Scientist: The target is a CZB domain-containing protein from Acidithiobacillus caldus: MANILEQASLPVPTLRAEDLPDHHHCAFGQWYDTLGQEQLGNRAEFRAIATPHQQLHIAGKQFLTALTQSDAQQQQSRNALKEAEGAVITALKQLREELQ

The starting antibody Fv has these heavy and light chains: VH: EVQLQESGPSLVKPSQTLSLTCSVTGDSNTKYEQSWIRKFPGNKLEYMGYITSSGRTYYHPSLKSRISITRDTSKNQYYLQLNSVTTEDTATYYCARDAAEYWGQGTSVTVSS VL: DIVLTQSPATLSVTPGDSVSLSCRASQSIASALHWYQQKSHESPRLLIKYASTLESGIPSRFSGSGSGTDFTLSINSVETEDFGMYFCQQNYHLPLTFGGGTKLEIK

Folding the sequences together gives this model.
């Protein structure tokens, strides 16, 4: 996530939207779809992670696309990315609280 | 063995609030979520929402403005309120547990003038 | 919302036949798919969880397979008590959603 936001400060971005995995193919998603489901799939707090996690990946791709667009489009996409990141963090904190 | 039983009115007038109770027996585990699911005429099922053991709720986006799921842990009871009902809310309502592993018997609710 | 498309809508068979019911998801749900049976005047009953895990007490003639978007419920040698409705349900994305069902009926 921090690496994606740093792309805005580069004179030429080193990441493109097509270079990002979707939510099934990142490291977290690969765990989430396999061992995570096996161990935690029956927990509501675990299931609540999937949608914000997908939205985070969508927002990341949209932000990288916006780097070649207007300042207003970049700011809108940055806000969406930060919002999606916050939603994932909230969902993960809620799962952690239920496991303790 | 876990048993779930729904109770409430079978007939509700349009614009009123539908209120249902789910009574749960035969279980001492407090980590389960409780959910409400409804089946419309024509066999369409809709997952309405849930409440977790810690009291956190989730509601289907199409119902979010009208639905409330609450609980009384001392009575092991769970409640559904659906405000401003219309004839489209006519359905059989089920309470369920553990991602619908356990279902109640269901209660038929008709919304009609 | 994840759309689950079940096919066929109706499947007419003779007891003793083996059958397969299909459920297709509009996007990958990994293996987070459950199968339910609902007979007339009964509540739904969980048969298979997580695509392929047989629920305790369910006869071994039921089995499930698939992952990602394509899932199959198989019944080997259908018995008379198996007739009724079959639903798939995805447990990966909120809101949780159900398929439209397959009616298994006697020929």
């Amino acid at each position: 996530m921090a690496n994606i936001l740093e792309q805005a400060s580069l004179p030429v971005p080193t990441l493109r939207a097509e270079d990002l995995p979707d939510h099934h193919h990142c490291a977290f998603g690969q765990w989430y779809d396999t061992l995570g489901q096996e161990q935690l799939g029956n927990r509501a707090e675990f299931r609540a992670i999937a949608t914000p996690h997908q939205q985070l990946h969508i927002a990341g791709k949209q932000f990288l696309t916006a780097l070649t667009q207007s300042d207003a489009q970049q700011q809108q996409s940055r806000n969406a990315l930060k919002e999606a990141e916050g939603a994932v963090i909230t969902a993960l904190k809620q799962l952690r609280e239920e496991l303790q | 063995e876990v048993q779930l039983q729904e109770s409430g009115p079978s007939l509700v007038k349009p614009s009123q609030t539908l209120s249902l109770t789910c009574s749960v027996t035969g279980d001492s585990n407090t980590k389960y979520e409780q959910s409400w699911i409804r089946k419309f005429p024509g066999n369409k099922l809709e997952y309405m929402g849930y409440i977790t053991s810690s009291g956190r709720t989730y509601y289907h986006p199409s119902l979010k403005s009208r639905i409330s799921i609450t609980r009384d842990t001392s009575k092991n009871q769970y409640y559904l309120q659906l405000n401003s009902v219309t004839t489209e809310d006519t359905a059989t309502y089920y309470c369920a547990r553990d991602a619908a592993e356990y279902w109640g018997q269901g209660t038929s609710v008709t919304v009609s003038s | 919302d994840i759309v689950l498309t079940q096919s066929p809508a109706t499947l007419s068979v003779t007891p003793g036949d083996s059958v397969s019911l299909s459920c297709r998801a509009s996007q990958s749900i990994a293996s987070a798919l459950h199968w339910y049976q609902q007979k007339s005047h009964e509540s739904p009953r969980l048969l298979i969880k997580y695509a392929s895990t047989l629920e305790s007490g369910i006869p071994s003639r039921f089995s499930g397979s698939g992952s990602g978007t394509d899932f199959t419920l198989s019944i080997n040698s259908v018995e008379t008590e198996d007739f009724g409705m079959y639903f798939c349900q995805q447990n990966y994305h909120l809101p949780l959603t159900f398929g439209g069902g397959t009616k298994l009926e006697i020929k």

Where do they meet?

Colleague: At a largely helical site. The light loops cover target His24, Tyr32, Asp33, Ala50 and Gln54, the heavy loops reach Ala44, Glu97 and Glu98, and both chains touch Arg47. Numbering is sequential along each chain. Every structure and binding outcome here is computed, not measured.

Scientist: Heavy Lys31, in CDR-H1, only grazes target Glu98. Does Lys31Phe reduce binding?

Colleague: No, predicted binding holds. The phenylalanine finds no steady partner, though neighbouring heavy Tyr32 now rests against target Asn42 and Arg43. The lysine's loose contact probably contributes little. We keep the parent, our best design so far.

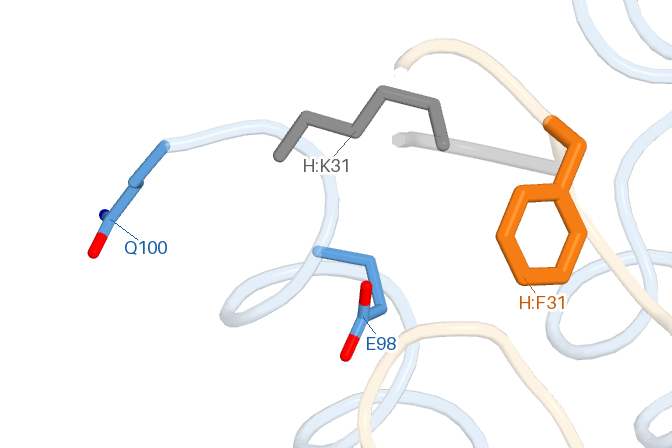
Heavy Lys31Phe near target Glu98 and Gln100, with the old side chain gray, the new one orange and target residues blue. Each close-up shows one of several predicted models, with close polar atoms joined by dashes; the discussion ignores those that don't recur across predictions.

Scientist: Light Tyr92, in CDR-L3, hydrogen-bonds to target His24 and Asp33 and packs against them, Tyr32 and Ala50. What's the binding outcome of Tyr92Trp?

Colleague: A large predicted reduction, with no reliable bound structure. Tryptophan is aromatic too, but it is bulkier and lacks the hydroxyl, so it probably cannot reproduce tyrosine's fit. The parent stands.

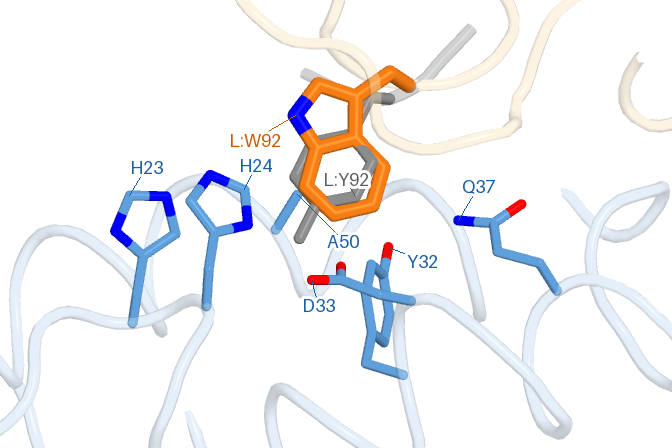
Light Tyr92Trp with target His24, Tyr32, Asp33 and Ala50.

Scientist: Threonine does have a hydroxyl. At that same site by target His24 and Asp33, is light Tyr92Thr an upgrade or a downgrade?

Colleague: A steep predicted downgrade, and the antibody cannot be placed with confidence. Threonine's hydroxyl sits close to the backbone, presumably too far from those partners. Tyrosine stays.

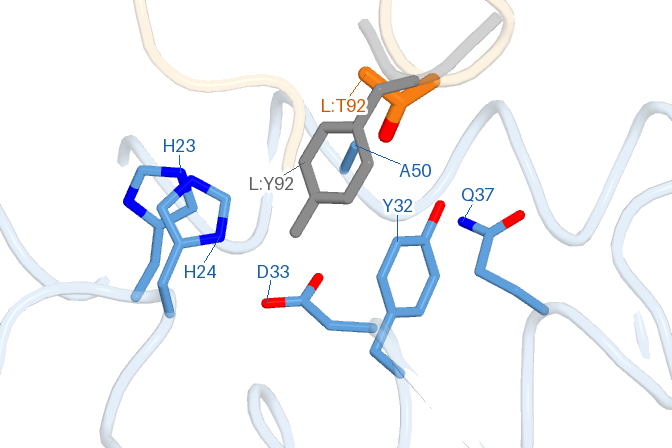
Light Tyr92Thr with target His24, Tyr32, Asp33 and Ala50.

Scientist: Heavy Glu33, in CDR-H1, forms a salt bridge with target Arg47 and touches Ala44. Would Glu33Leu make a stronger or weaker binder?

Colleague: Much weaker, by prediction, with no dependable pose. Leucine could offer packing but cannot balance arginine's positive charge, which is the likely problem. We keep glutamate.

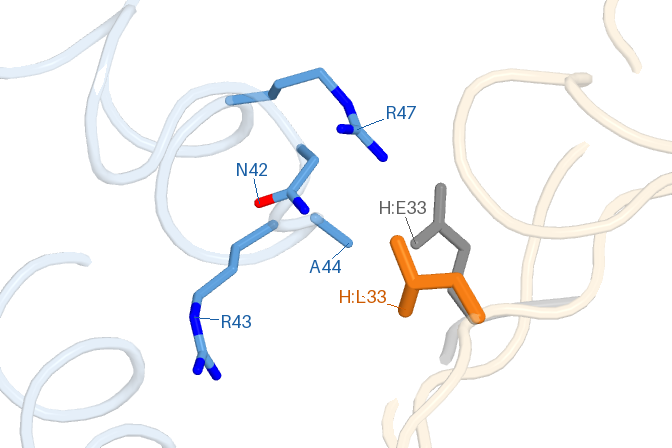
Heavy Glu33Leu laid onto the parent's pose, near target Ala44 and Arg47.

Scientist: Back to light Tyr92, with its ring against target Tyr32 and Ala50. True or false: Tyr92Met would boost affinity.

Colleague: False; predicted affinity falls sharply, and the binding mode becomes uncertain. Methionine is long and adaptable, but has neither a flat ring nor a hydrogen-bond donor. Hydrophobic bulk alone seems insufficient, so the parent remains.

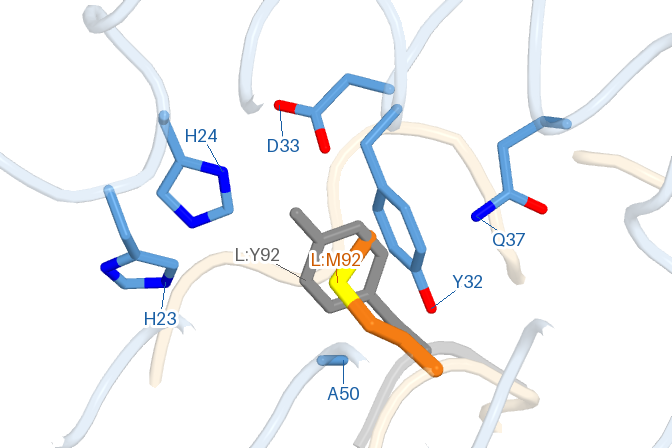
Light Tyr92Met with target His24, Tyr32, Asp33 and Ala50.

Scientist: Light Asn91, in CDR-L3, lies against target Arg47 and hydrogen-bonds to it. Does Asn91Asp reduce binding?

Colleague: Yes, predicted binding drops heavily, and no trustworthy complex emerges. An acid beside arginine sounds attractive, but heavy Glu33 already pairs with it. Another negative charge may be costly to bury there, though that is an inference. Asparagine stays.

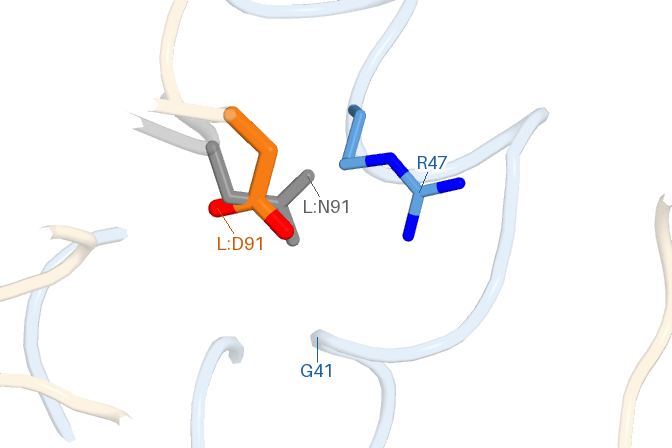
Light Asn91Asp near target Gly41 and Arg47.

Scientist: Further along that loop, light His93 rests on target Ala50 and Gln54. What's the outcome of His93Tyr?

Colleague: A predicted improvement. Tyrosine keeps that packing and adds a hydrogen bond to target His23. The longer side chain apparently reaches a new polar partner while its ring does the old job. This becomes the parent.

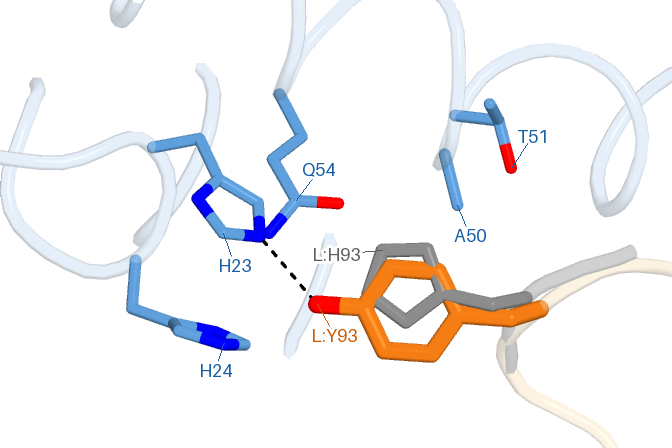
Light His93Tyr with target His23, Ala50 and Gln54.

Scientist: Heavy Thr52, in CDR-H2, just brushes target Ala44 and Glu45. Is Thr52Leu an upgrade or a downgrade?

Colleague: An upgrade in the predictions. Leucine settles against both residues, probably filling space that threonine leaves open; even glutamate has a hydrocarbon stretch to pack against. Meanwhile, heavy Lys31 gains a hydrogen bond to the backbone of target Glu98, and heavy Ser54 loses its bond to that residue. Leucine joins light Tyr93 in the parent.

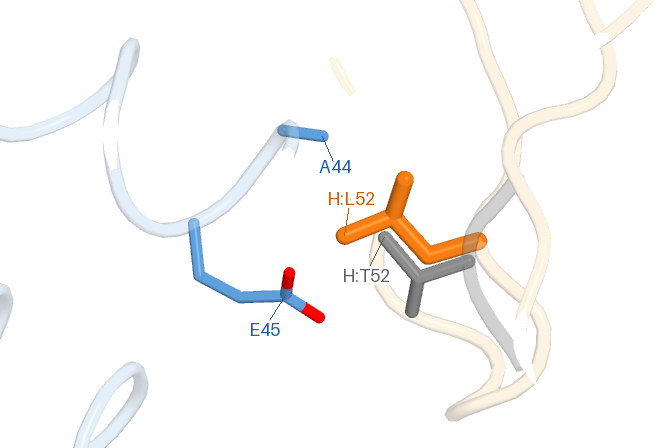
Heavy Thr52Leu beside target Ala44 and Glu45.

Scientist: Light Ser28, in CDR-L1, touches target His24 and makes a backbone hydrogen bond with it. Would Ser28Ala be stronger or weaker?

Colleague: Neither; predicted binding is comparable. Alanine preserves both interactions, suggesting that the serine hydroxyl is dispensable. Heavy Arg56 also regains its salt bridges to target Glu97 and Glu98, without an overall benefit. The parent is unchanged.

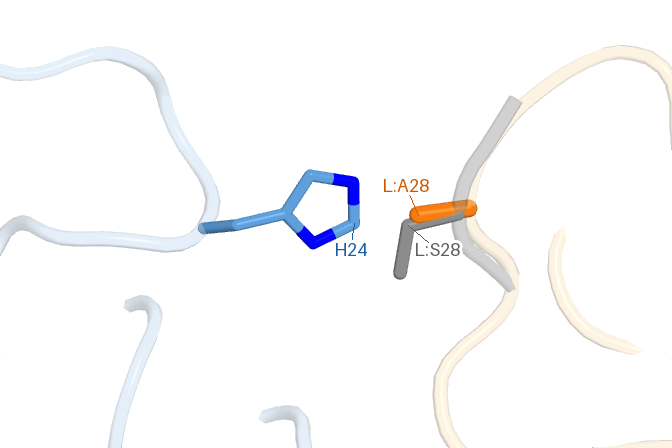
Light Ser28Ala beside target His24.

Scientist: Light Tyr92 still bridges target His24 and Asp33. True or false: Tyr92Ile would boost affinity.

Colleague: False; expected affinity plunges, leaving no credible pose. Isoleucine branches near the backbone and is nonpolar, so it probably supplies neither the reach nor the hydrogen bonds. We discard it.

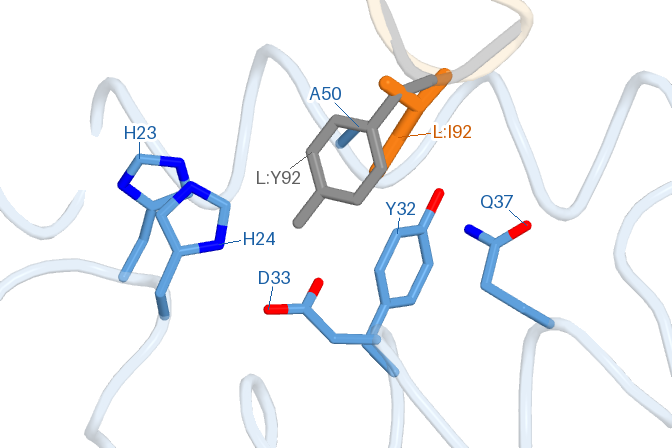
Light Tyr92Ile with target His24, Tyr32, Asp33 and Ala50.

Scientist: Heavy Gln34, in CDR-H1, makes no lasting contact with the target. Does Gln34Ala reduce binding?

Colleague: Yes, it reduces predicted binding. Alanine makes no steady contact either, but heavy Lys31 loses its hydrogen bond to the backbone of target Glu98. Glutamine may support the loop that carries heavy Lys31 and Glu33, although the contacts cannot establish that. It stays.

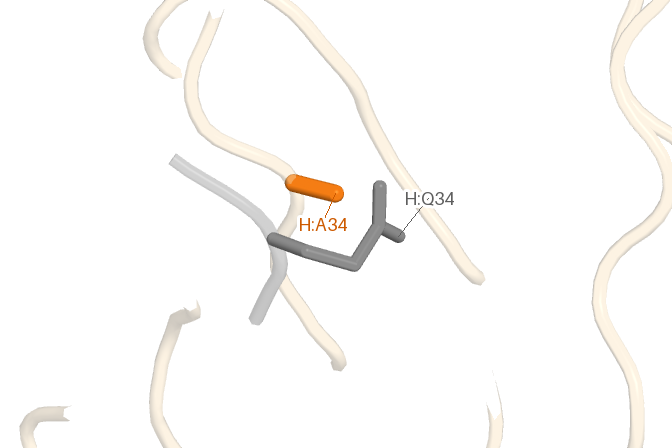
Heavy Gln34Ala, with no target residue close enough to be drawn.

Scientist: What about light Tyr92Asp, replacing the tyrosine that bonds to target His24 and Asp33?

Colleague: A large predicted reduction, without a convincing bound arrangement. Aspartate gives up the ring and the reach, and its charge may also be unwelcome near target Asp33. The parent holds.

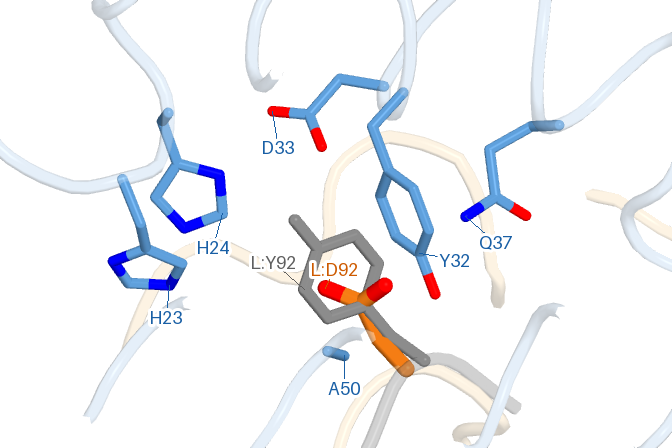
Light Tyr92Asp laid onto the parent's pose, with target His24, Tyr32, Asp33 and Ala50.

Scientist: Return to heavy Glu33, paired with target Arg47 beside Ala44. Is Glu33Met an upgrade or a downgrade?

Colleague: A severe predicted downgrade, with the docking again uncertain. Methionine roughly matches glutamate's length but is uncharged. Together with leucine, it suggests that the salt bridge matters more than filling the space. We retain Glu33.

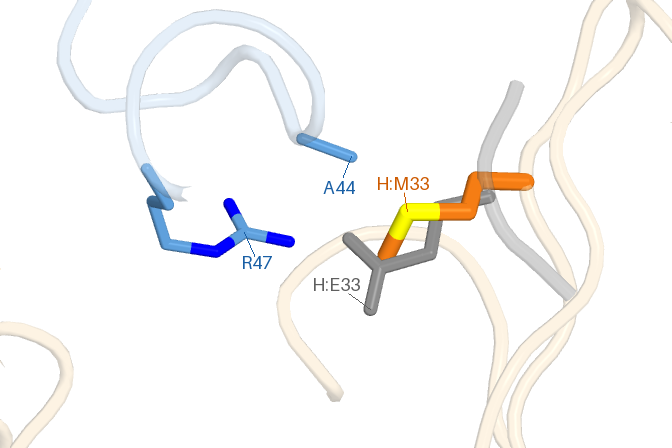
Heavy Glu33Met laid onto the parent's pose, near target Ala44 and Arg47.

Scientist: Light Leu96, in CDR-L3, has only glancing contact with target Arg47. Would Leu96Tyr be stronger or weaker?

Colleague: Stronger, the model predicts. Tyrosine packs against Arg47 and hydrogen-bonds to it, and heavy Lys31 now touches target Arg43. Light Asn91 gives up its hydrogen bond to Arg47, and light Leu94 leaves target Ala48. The closer hold on the arginine seems to outweigh those losses, and this becomes the parent.

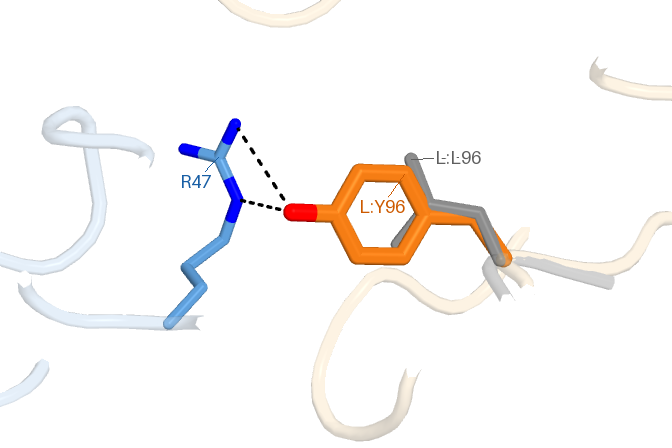
Light Leu96Tyr beside target Arg47.

Scientist: Light Tyr96 now offers target Arg47 both a ring and a hydrogen bond. True or false: Tyr96Phe would boost affinity.

Colleague: False; predicted affinity drops steeply. Phenylalanine still lies against Arg47, but the hydrogen bond disappears, and heavy Tyr50 loses contact with target Ala44. Only the hydroxyl differs, so it appears central to tyrosine's advantage over both phenylalanine and leucine. We keep tyrosine.

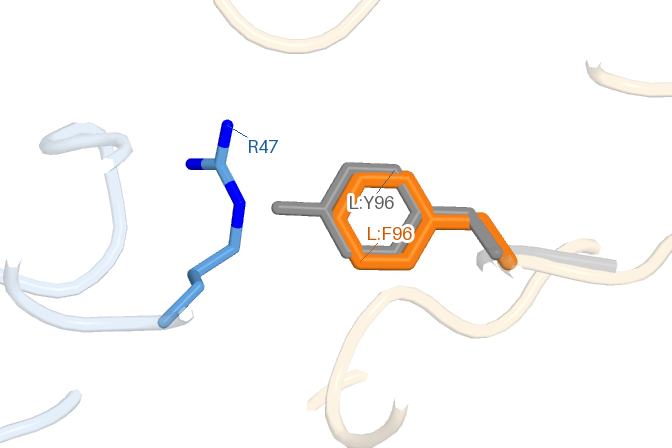
Light Tyr96Phe beside target Arg47.

Scientist: Heavy Ser54, in CDR-H2, now only skims target Glu98. Does Ser54Ala reduce binding?

Colleague: No, computed binding holds. Alanine skims Glu98 too, while heavy Lys31 slips off target Arg43. Serine had already lost its hydrogen bond, so its hydroxyl probably has little left to contribute. The parent carries on.

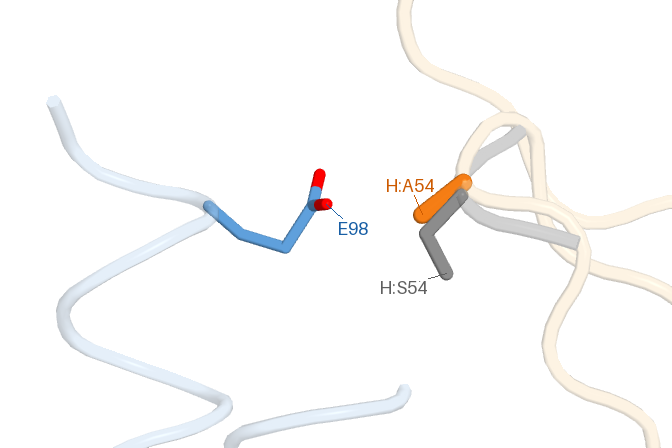
Heavy Ser54Ala near target Glu98.

Scientist: Light Tyr92 remains among target His24, Tyr32, Asp33 and Ala50. What's the outcome of Tyr92Gly, which removes its side chain?

Colleague: A predicted reduction, though milder than with the other replacements. Glycine only grazes target Arg47 and Ala50, while light Tyr93 picks up packing against target His23. Losing the ring and its hydrogen bonds plausibly explains the drop. Perhaps an empty space is less disruptive than an ill-fitting side chain, but the contacts do not settle that. Tyrosine stays.

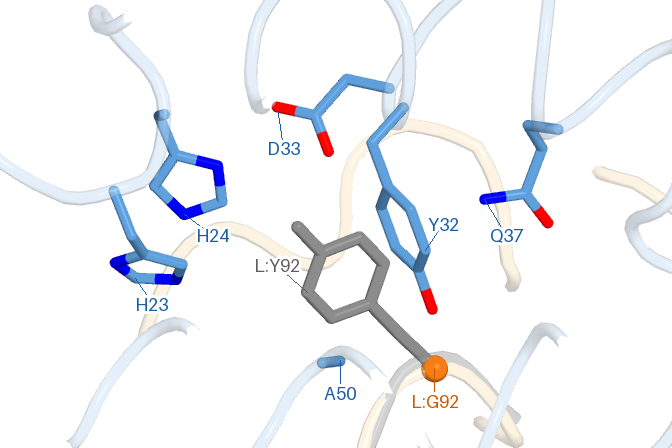
Light Tyr92Gly with target His24, Tyr32, Asp33 and Ala50.

Scientist: Which design comes out best across the rounds?

Colleague: The one with heavy Thr52Leu and light His93Tyr/Leu96Tyr. It is predicted to bind far better than the start, with a confidently modelled interface. Its sequences are: VH: EVQLQESGPSLVKPSQTLSLTCSVTGDSNTKYEQSWIRKFPGNKLEYMGYILSSGRTYYHPSLKSRISITRDTSKNQYYLQLNSVTTEDTATYYCARDAAEYWGQGTSVTVSS VL: DIVLTQSPATLSVTPGDSVSLSCRASQSIASALHWYQQKSHESPRLLIKYASTLESGIPSRFSGSGSGTDFTLSINSVETEDFGMYFCQQNYYLPYTFGGGTKLEIK

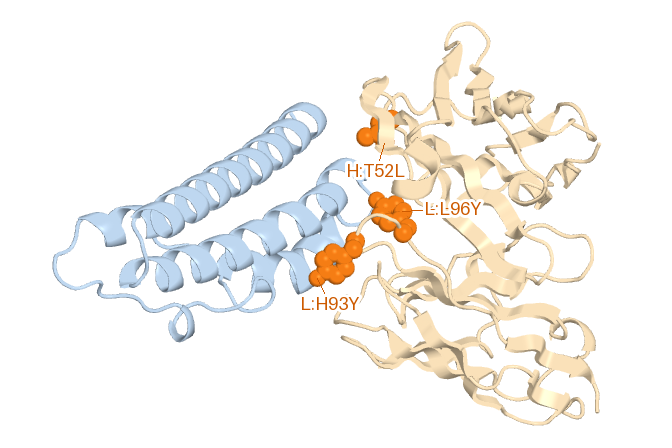
The whole final complex, with the target pale blue, the binder pale orange and side chains that differ from the start as orange spheres.

Scientist: So what does this target want from a binder?

Colleague: The predictions favor close attention to target Arg47: an acid at heavy 33, neutral asparagine at light 91, and a hydroxyl-bearing ring at light 96. They also favor tyrosine at light 92, bonding to target His24 and Asp33, which no replacement tried could match.

Around those anchors, they favor tyrosine at light 93 to reach target His23, and leucine at heavy 52 to cover target Ala44 and Glu45. Heavy Arg56 pairs with target Glu97 and Glu98, and both chains' Tyr50 residues make contact, but their importance is untested. Heavy 31, heavy 54 and light 28 tolerate the mutations tried.

The predictions argue against replacing light Tyr92, making heavy 33 hydrophobic, putting aspartate at light 91 or removing the hydroxyl at light 96. They also discourage trimming heavy Gln34, even though it has no steady contact with the target.